Reading the interface of a terminase minibinder

The target is a terminase from Alphaproteobacteria, possibly a single domain of the protein, and the binder is a 94-residue minibinder. All structures here are computed, and every effect on binding is judged from those models rather than measured.

Target sequence: MTRLSEMPQATQAGILCNDPQFQKFAATKSGFRGGQFTAQAAAEYLRTTCKIKSRRDLNTDTDAQTNFNALQTEFDAWRGKIASQR

Starting design: SSKEIGKAVEEAFQSPDALKAYIEEIKKADLTPFELLNIILTVKSMIHSVKYDDFQPGEKPPKLSEKEKKEVIKLGKKLVKILAKKLKKKLAQQ

Predicted complex (target, then binder):
């Protein structure tokens, strides 16, 4: 959490797409609770949600950054409170 | 498993011939709605990654000529249509 939030957002997005919890979150948001997407499927979910063509756009596109911040807030809430509360 | 799906799609995108063979396997497969969605999004992501050069550090982009790149994108879009039809049929059976 702390280390992730200090990185450029494009880097954060890459880490999220390979995070098994984010892969499960994306599957759940797509209607399949208990499922786990591939890393590539998670990347497609992220690009669609943030309305971007490349995850690198998160470093420069302010609207995409806002969408990504909202996505991360939803993921943090879903992931549970232990990691975010300490 | 999702790891197996991811690997299979990534291998399929290494050449137009590999993708053609994968499409034929998909036509014969009996897949769950989740498997279909997972493959659809994986394929869409691979199309997008090839088209816009959106690969993670450490990922290995397929080595495709410009002609092969265009063919792979076209075949990938065809595969998405086939998968979407299968998904629609599966959901209608519920």
């Amino acid at each position: 959490m702390t280390r992730l939030s200090e990185m450029p957002q494009a880097t954060q997005a890459g880490i999220l797409c390979n995070d098994p919890q984010f892969q499960k979150f994306a599957a759940t948001k797509s209607g399949f609770r208990g499922g786990q997407f591939t890393a590539q499927a998670a990347a497609e979910y992220l690009r669609t949600t943030c309305k971007i063509k490349s995850r690198r756009d998160l470093n420069t596109d302010t609207d995409a950054q806002t969408n990504f911040n909202a996505l991360q807030t939803e993921f943090d809430a879903w992931r549970g409170k232990i990691a975010s509360q300490r | 498993s999702s790891k197996e799906i991811g690997k299979a799609v990534e291998e399929a995108f290494q050449s137009p011939d590999a993708l053609k063979a994968y499409i034929e396997e998909i036509k014969k497969a009996d897949l769950t709605p989740f498997e279909l969605l997972n493959i659809i999004l994986t394929v869409k992501s691979m199309i997008h990654s090839v088209k816009y050069d959106d690969f993670q550090p450490g990922e290995k982009p397929p080595k495709l000529s410009e002609k092969e790149k265009k063919e792979v994108i076209k075949l990938g879009k065809k595969l998405v249509k086939i998968l979407a039809k299968k998904l629609k049929k599966k959901l209608a059976q519920q």

The starting design lays its third helix along the target. At one end, binder Pro33, Phe34 and Leu37 meet a loop containing target Phe32 and Phe37. In the middle, binder Asn38, Thr42 and Ser45 hydrogen-bond to target Thr38, Gln40 and Arg47. Beyond the helix, binder Asp54 forms salt bridges with target Arg47 and Arg55. The binder's first helix also reaches target Thr38, through Ser2 and Ile5.

Each candidate carries one mutation in the binder and is compared with the parent, the best design so far.

What happens when p.Phe34Asn puts a small amide near the start of the third helix?

Prediction: The modelled interaction gets weaker. Binder Phe34 rests against target Ala27, Phe32, Gly35, Gln36 and Phe37, whereas asparagine only grazes Phe32. Hydrogen bonds to the target backbone appear elsewhere, but they apparently cannot make up for the lost nonpolar surface.

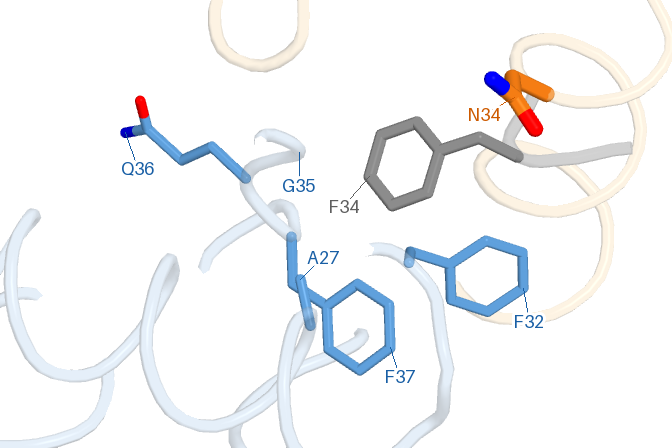
The p.Phe34Asn site with target Ala27, Phe32, Gly35, Gln36 and Phe37; in close-ups the old side chain is gray, the new one orange and target residues blue. Dashes in these pictures mark polar contacts in a single prediction; the text follows the consensus of the predictions, so the two can differ.

How does p.Asn38Ile, one helical turn along, affect binding?

Prediction: Predicted affinity decreases. Binder Asn38 both touches target Phe37 and hydrogen-bonds to the backbone of target Thr38. Isoleucine keeps the packing, but its hydrocarbon side chain cannot form that bond, which probably contributes to the loss.

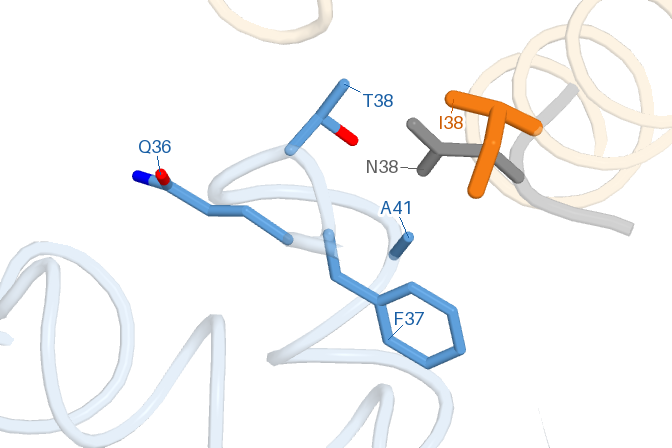
The p.Asn38Ile site with target Gln36, Phe37, Thr38 and Ala41.

What does a smaller, polar ring do in p.Phe34His?

Prediction: This candidate is less likely to bind, by the model. Histidine still meets target Phe32, Gly35 and Phe37 and adds a hydrogen bond to the Gln36 backbone, but it no longer reaches Ala27. Polar bonding seems a poor exchange for the fuller fit of phenylalanine.

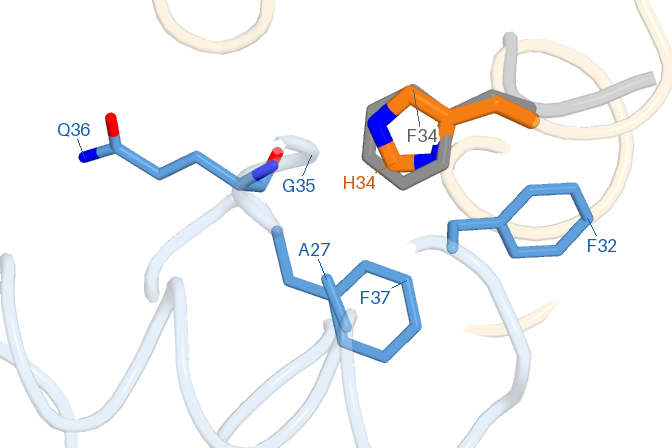
The p.Phe34His site with target Ala27, Phe32, Gly35, Gln36 and Phe37.

How does the branched, nonpolar side chain of p.Phe34Ile fare?

Prediction: The result is a large predicted loss. Of the target residues that phenylalanine covers, isoleucine touches only Phe32, and binder Pro33 and Leu37 give up packing too. Hydrophobicity alone appears insufficient, perhaps because a short side chain that branches near the backbone cannot spread across this patch.

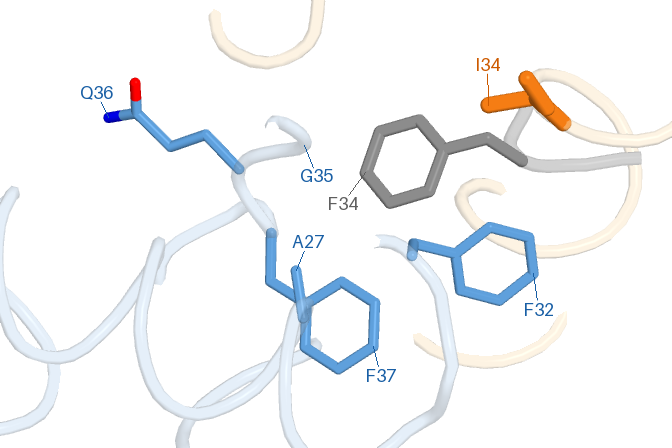
The p.Phe34Ile site with target Ala27, Phe32, Gly35, Gln36 and Phe37.

What follows from moving a branch point in the third helix with p.Leu37Ile?

Prediction: Predicted affinity is essentially unchanged, and the parent stays. Binder Leu37 lies against target Phe32 and Phe37, while isoleucine retains only Phe32. Binder Pro33 also slips off Phe32, so the model seems to tolerate some loosening here.

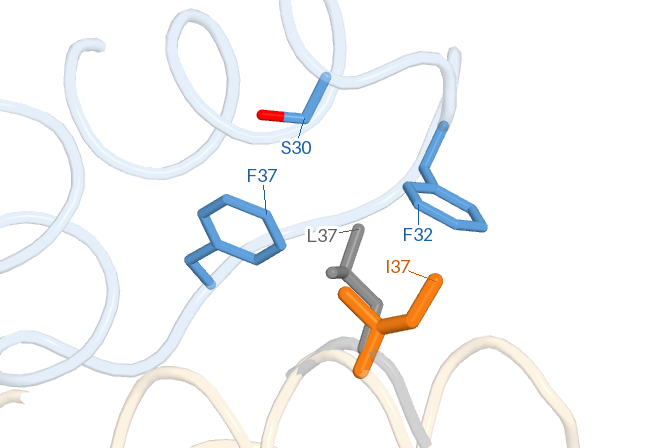
The p.Leu37Ile site with target Ser30, Phe32 and Phe37.

What is the effect of a long, flexible side chain in p.Phe34Met?

Prediction: The model gives a weaker interaction. Methionine preserves the packing on target Phe32, Gly35, Gln36 and Phe37 but misses Ala27. A flexible chain may match this surface less closely than a flat, rigid ring.

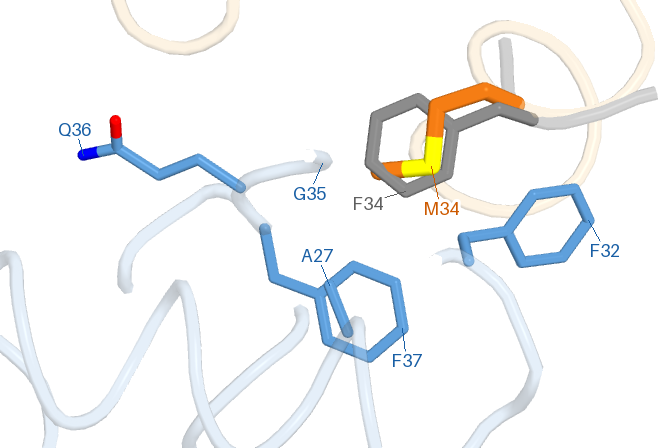
The p.Phe34Met site with target Ala27, Phe32, Gly35, Gln36 and Phe37.

What does p.Thr42Leu do in the middle of the third helix?

Prediction: Predicted affinity decreases sharply. In the parent, binder Thr42 hydrogen-bonds to target Thr38 and sits against Gln40. With leucine the model cannot place the binder with confidence, so there are no reliable new contacts to read. Losing the hydroxyl and adding bulk are both plausible causes.

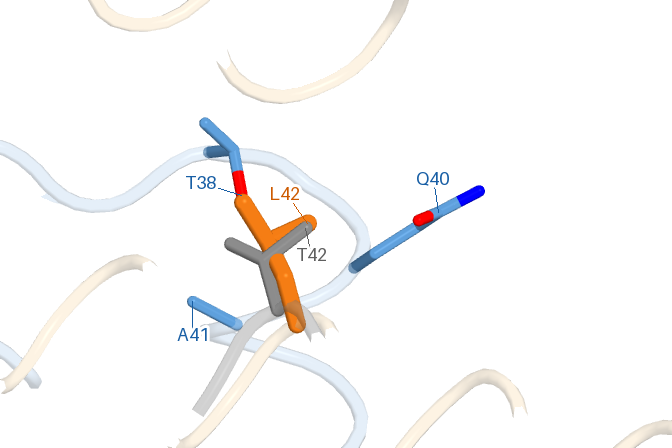
The p.Thr42Leu site with target Thr38, Gln40 and Ala41.

Where does p.Phe34Gln, with its longer amide, leave the design?

Prediction: It brings a predicted loss. Glutamine keeps only target Phe32 from the original packing. As with asparagine, binder Ser2 and Asn38 find new hydrogen bonds to the target backbone, yet these do not seem to replace the ring.

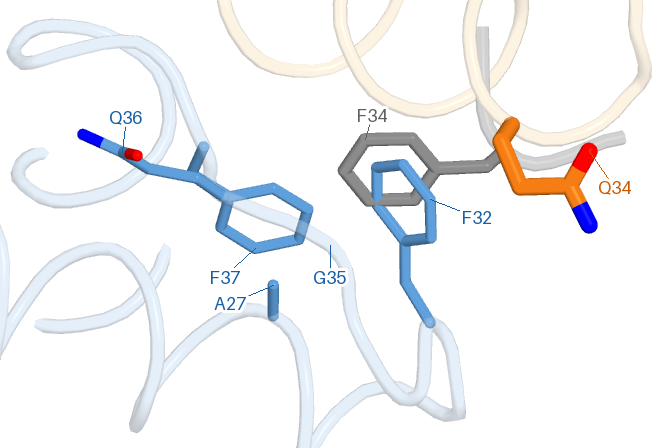
The p.Phe34Gln site with target Ala27, Phe32, Gly35, Gln36 and Phe37.

How does adding a hydroxyl through p.Phe34Tyr change things?

Prediction: The modelled interaction weakens. Tyrosine stays against target Phe32, Gly35 and Phe37 and hydrogen-bonds to the Gln36 backbone, but packing on Ala27 and Gln36 disappears. The pattern matches histidine, suggesting that a polar group draws the ring away from its best fit.

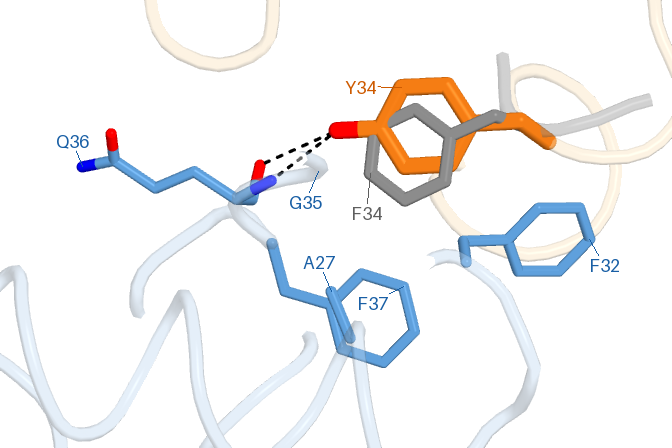
The p.Phe34Tyr site with target Ala27, Phe32, Gly35, Gln36 and Phe37.

What comes of enlarging the ring system with p.Phe34Trp?

Prediction: By the model, binding becomes less likely. Tryptophan touches the same target residues as phenylalanine, including Ala27, although binder Pro33 loses contact with target Phe32. That loss also occurs with the neutral p.Leu37Ile, so the contacts do not readily explain this result.

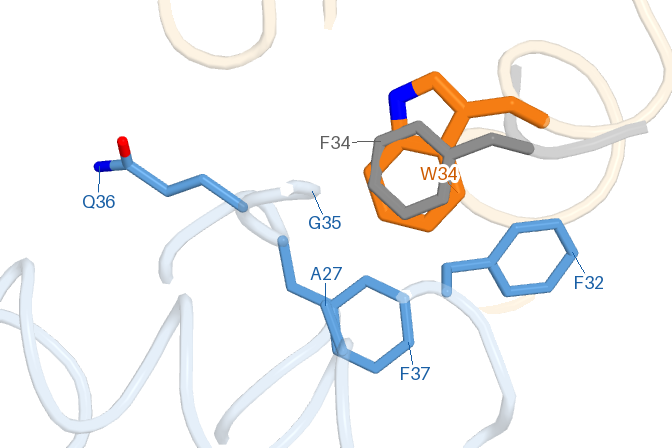
The p.Phe34Trp site with target Ala27, Phe32, Gly35, Gln36 and Phe37.

What if p.Asn38Gln lengthens the amide by one carbon?

Prediction: There is a large predicted loss. Glutamine still touches target Phe37, but its backbone partner on the target shifts from Thr38 to Gln36. Binder Ser2 loses its own bond to Gln36, and binder Phe34 leaves target Ala27. Both replacements for Asn38 forfeit the Thr38 bond, which suggests that reach matters as well as polarity.

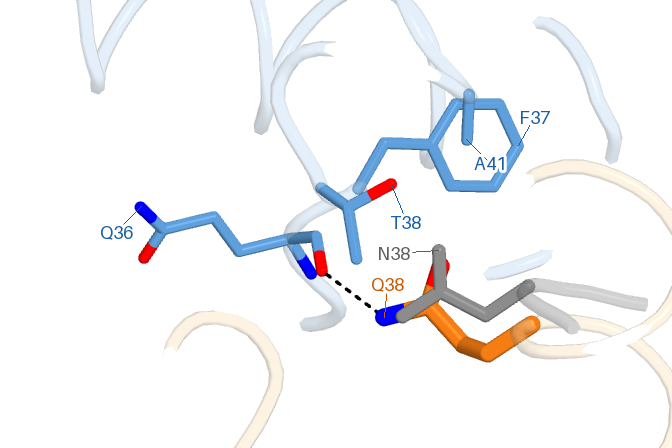
The p.Asn38Gln site with target Gln36, Phe37, Thr38 and Ala41.

What does removing a negative charge with p.Asp53Asn do in the loop after the third helix?

Prediction: Predicted affinity increases, and this candidate becomes the parent. Binder Asp53 uses its backbone to hydrogen-bond to target Arg56, while Asn53 has no consistent contact with the target. Binder Asp54 gains a hydrogen bond to target Ser54, but some contacts with target Gln40 and Arg47 vanish. These changes do not clearly explain the gain; the neutral amide may let the loop settle differently.

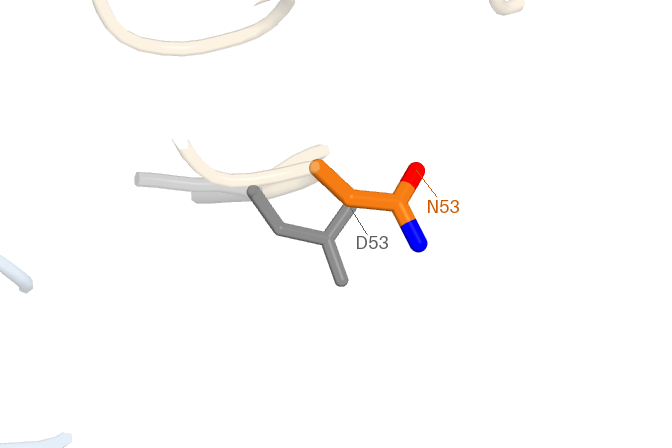
The p.Asp53Asn site, with no target residue close enough to be drawn.

How does p.Phe34Tyr behave in the parent that carries Asn53?

Prediction: The modelled interaction gets much weaker. Tyrosine again exchanges packing on target Ala27 and Gln36 for a bond to the Gln36 backbone. Farther away, binder His48 lets go of target Lys53, and binder Asp54 loses its bond to target Ser54. The predicted loss holds in both parents, though its size differs.

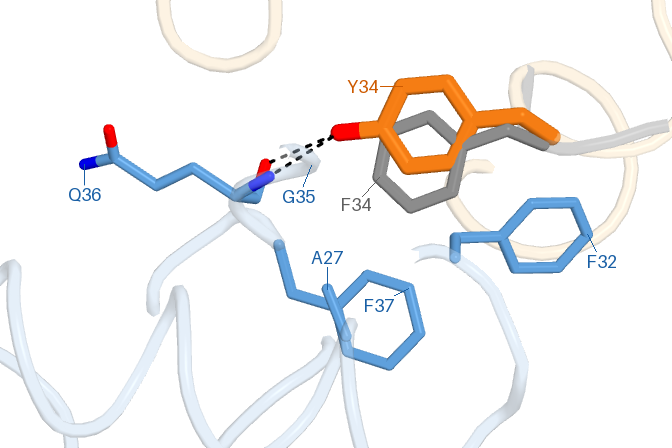
The p.Phe34Tyr site in the Asn53 parent, with target Ala27, Phe32, Gly35, Gln36 and Phe37.

What happens when p.Phe34Ala trims the side chain to a methyl group?

Prediction: The candidate is far less likely to bind, by the model. Alanine touches only target Phe32 and leaves the rest of the ring's patch, including target Phe37, without its cover. This supports the inference that the phenyl ring is a main anchor.

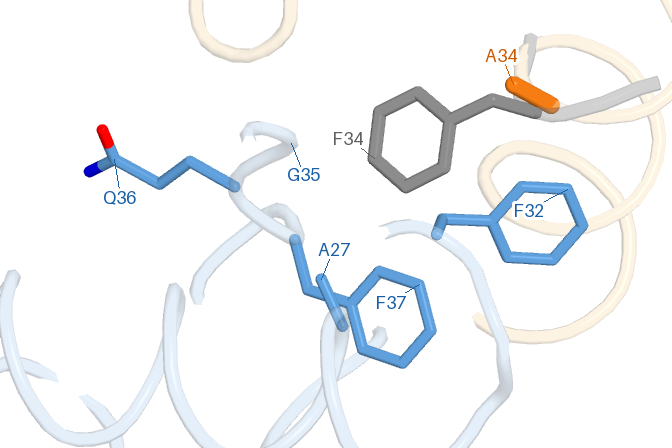
The p.Phe34Ala site with target Ala27, Phe32, Gly35, Gln36 and Phe37.

What is the effect of reversing a charge in the third helix with p.Lys44Glu?

Prediction: Predicted affinity falls. Binder Lys44 lies against target Glu44. The new glutamate stays in contact but brings negative charges close together, and binder Leu41 loses its packing on that same target residue. Repulsion is the likely cause.

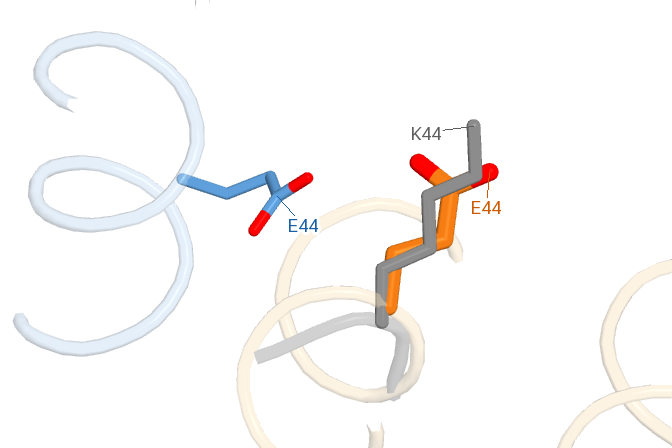
The p.Lys44Glu site with target Glu44.

How does p.Gln56Leu, a nonpolar replacement in the binder's loop, compare?

Prediction: The modelled interaction stays about as strong, so the parent is kept. Glutamine and leucine both rest against target Arg55. Hydrogen bonds rearrange elsewhere with no clear net effect, and the amide itself appears dispensable.

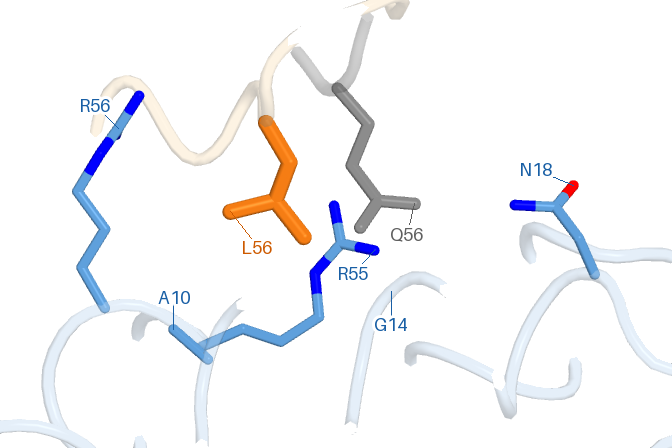
The p.Gln56Leu site with target Ala10, Gly14, Asn18, Arg55 and Arg56.

What does p.His48Lys do toward the end of the third helix?

Prediction: It gives a predicted gain and is carried forward alongside Asn53. Binder His48 packs against target Arg47 and Lys53 and hydrogen-bonds to the Lys53 backbone. Lysine leaves Lys53, keeps Arg47 and forms a salt bridge with target Glu44. Hydrogen bonds also appear from binder Gly6, Ser49 and Tyr52. The long, positive side chain probably helps by complementing Glu44, consistent with the result for p.Lys44Glu.

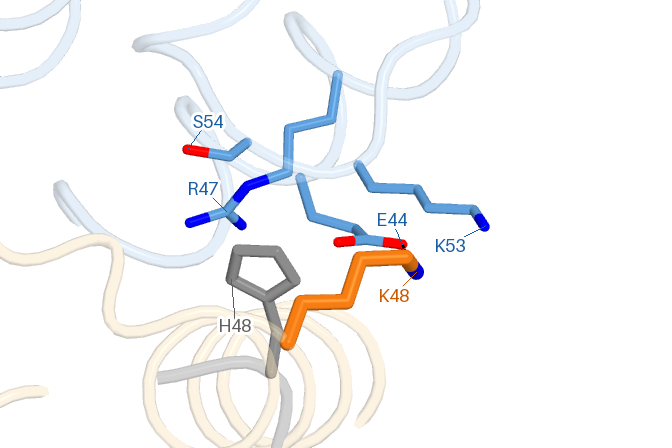
The p.His48Lys site with target Glu44, Arg47, Lys53 and Ser54.

What changes when p.Pro33Asp places an acid at the start of the third helix?

Prediction: Predicted affinity holds about level, and the mutation is not kept. Aspartate touches target Phe32 just as proline does. Both residues suit the first turn of a helix, and this contact seems to demand little specific chemistry.

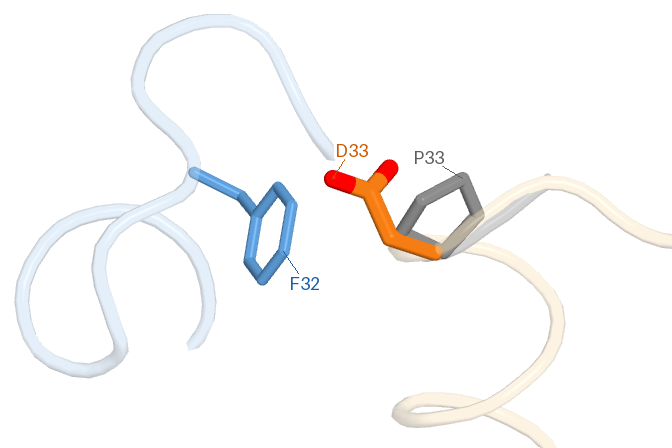
The p.Pro33Asp site with target Phe32.

The best design overall combines p.His48Lys and p.Asp53Asn. It shows a large predicted gain over the starting design, and its interface is modelled with confidence.

Final design: SSKEIGKAVEEAFQSPDALKAYIEEIKKADLTPFELLNIILTVKSMIKSVKYNDFQPGEKPPKLSEKEKKEVIKLGKKLVKILAKKLKKKLAQQ

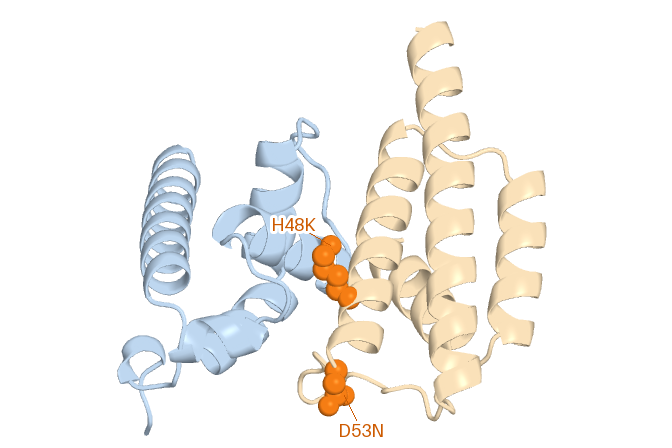
The whole final complex, with the target pale blue, the binder pale orange and the side chains that differ from the start as orange spheres.

For this target, the predictions favor phenylalanine at binder position 34, spread over target Ala27, Phe32, Gly35, Gln36 and Phe37. Every replacement tried, whether smaller, larger, more flexible or more polar, lowers predicted affinity. In the middle of the helix they favor the short polar side chains of binder Asn38 and Thr42, which hydrogen-bond to target Thr38. The longer or nonpolar substitutes tried there are best avoided.

Opposite target Glu44, the predictions favor lysine at binder positions 44 and 48, and argue against an acid at 44. In the following loop they prefer asparagine to aspartate at binder position 53, for reasons that remain uncertain. Binder Asp54 retains its salt bridges to target Arg47 and Arg55, although no candidate tests it. Binder positions 33, 37 and 56 each accept the one substitution tried with little predicted change. Overall, the model favors a closely fitted aromatic anchor, hydrogen-bonding side chains of matching length, and positive charge facing the target's Glu44.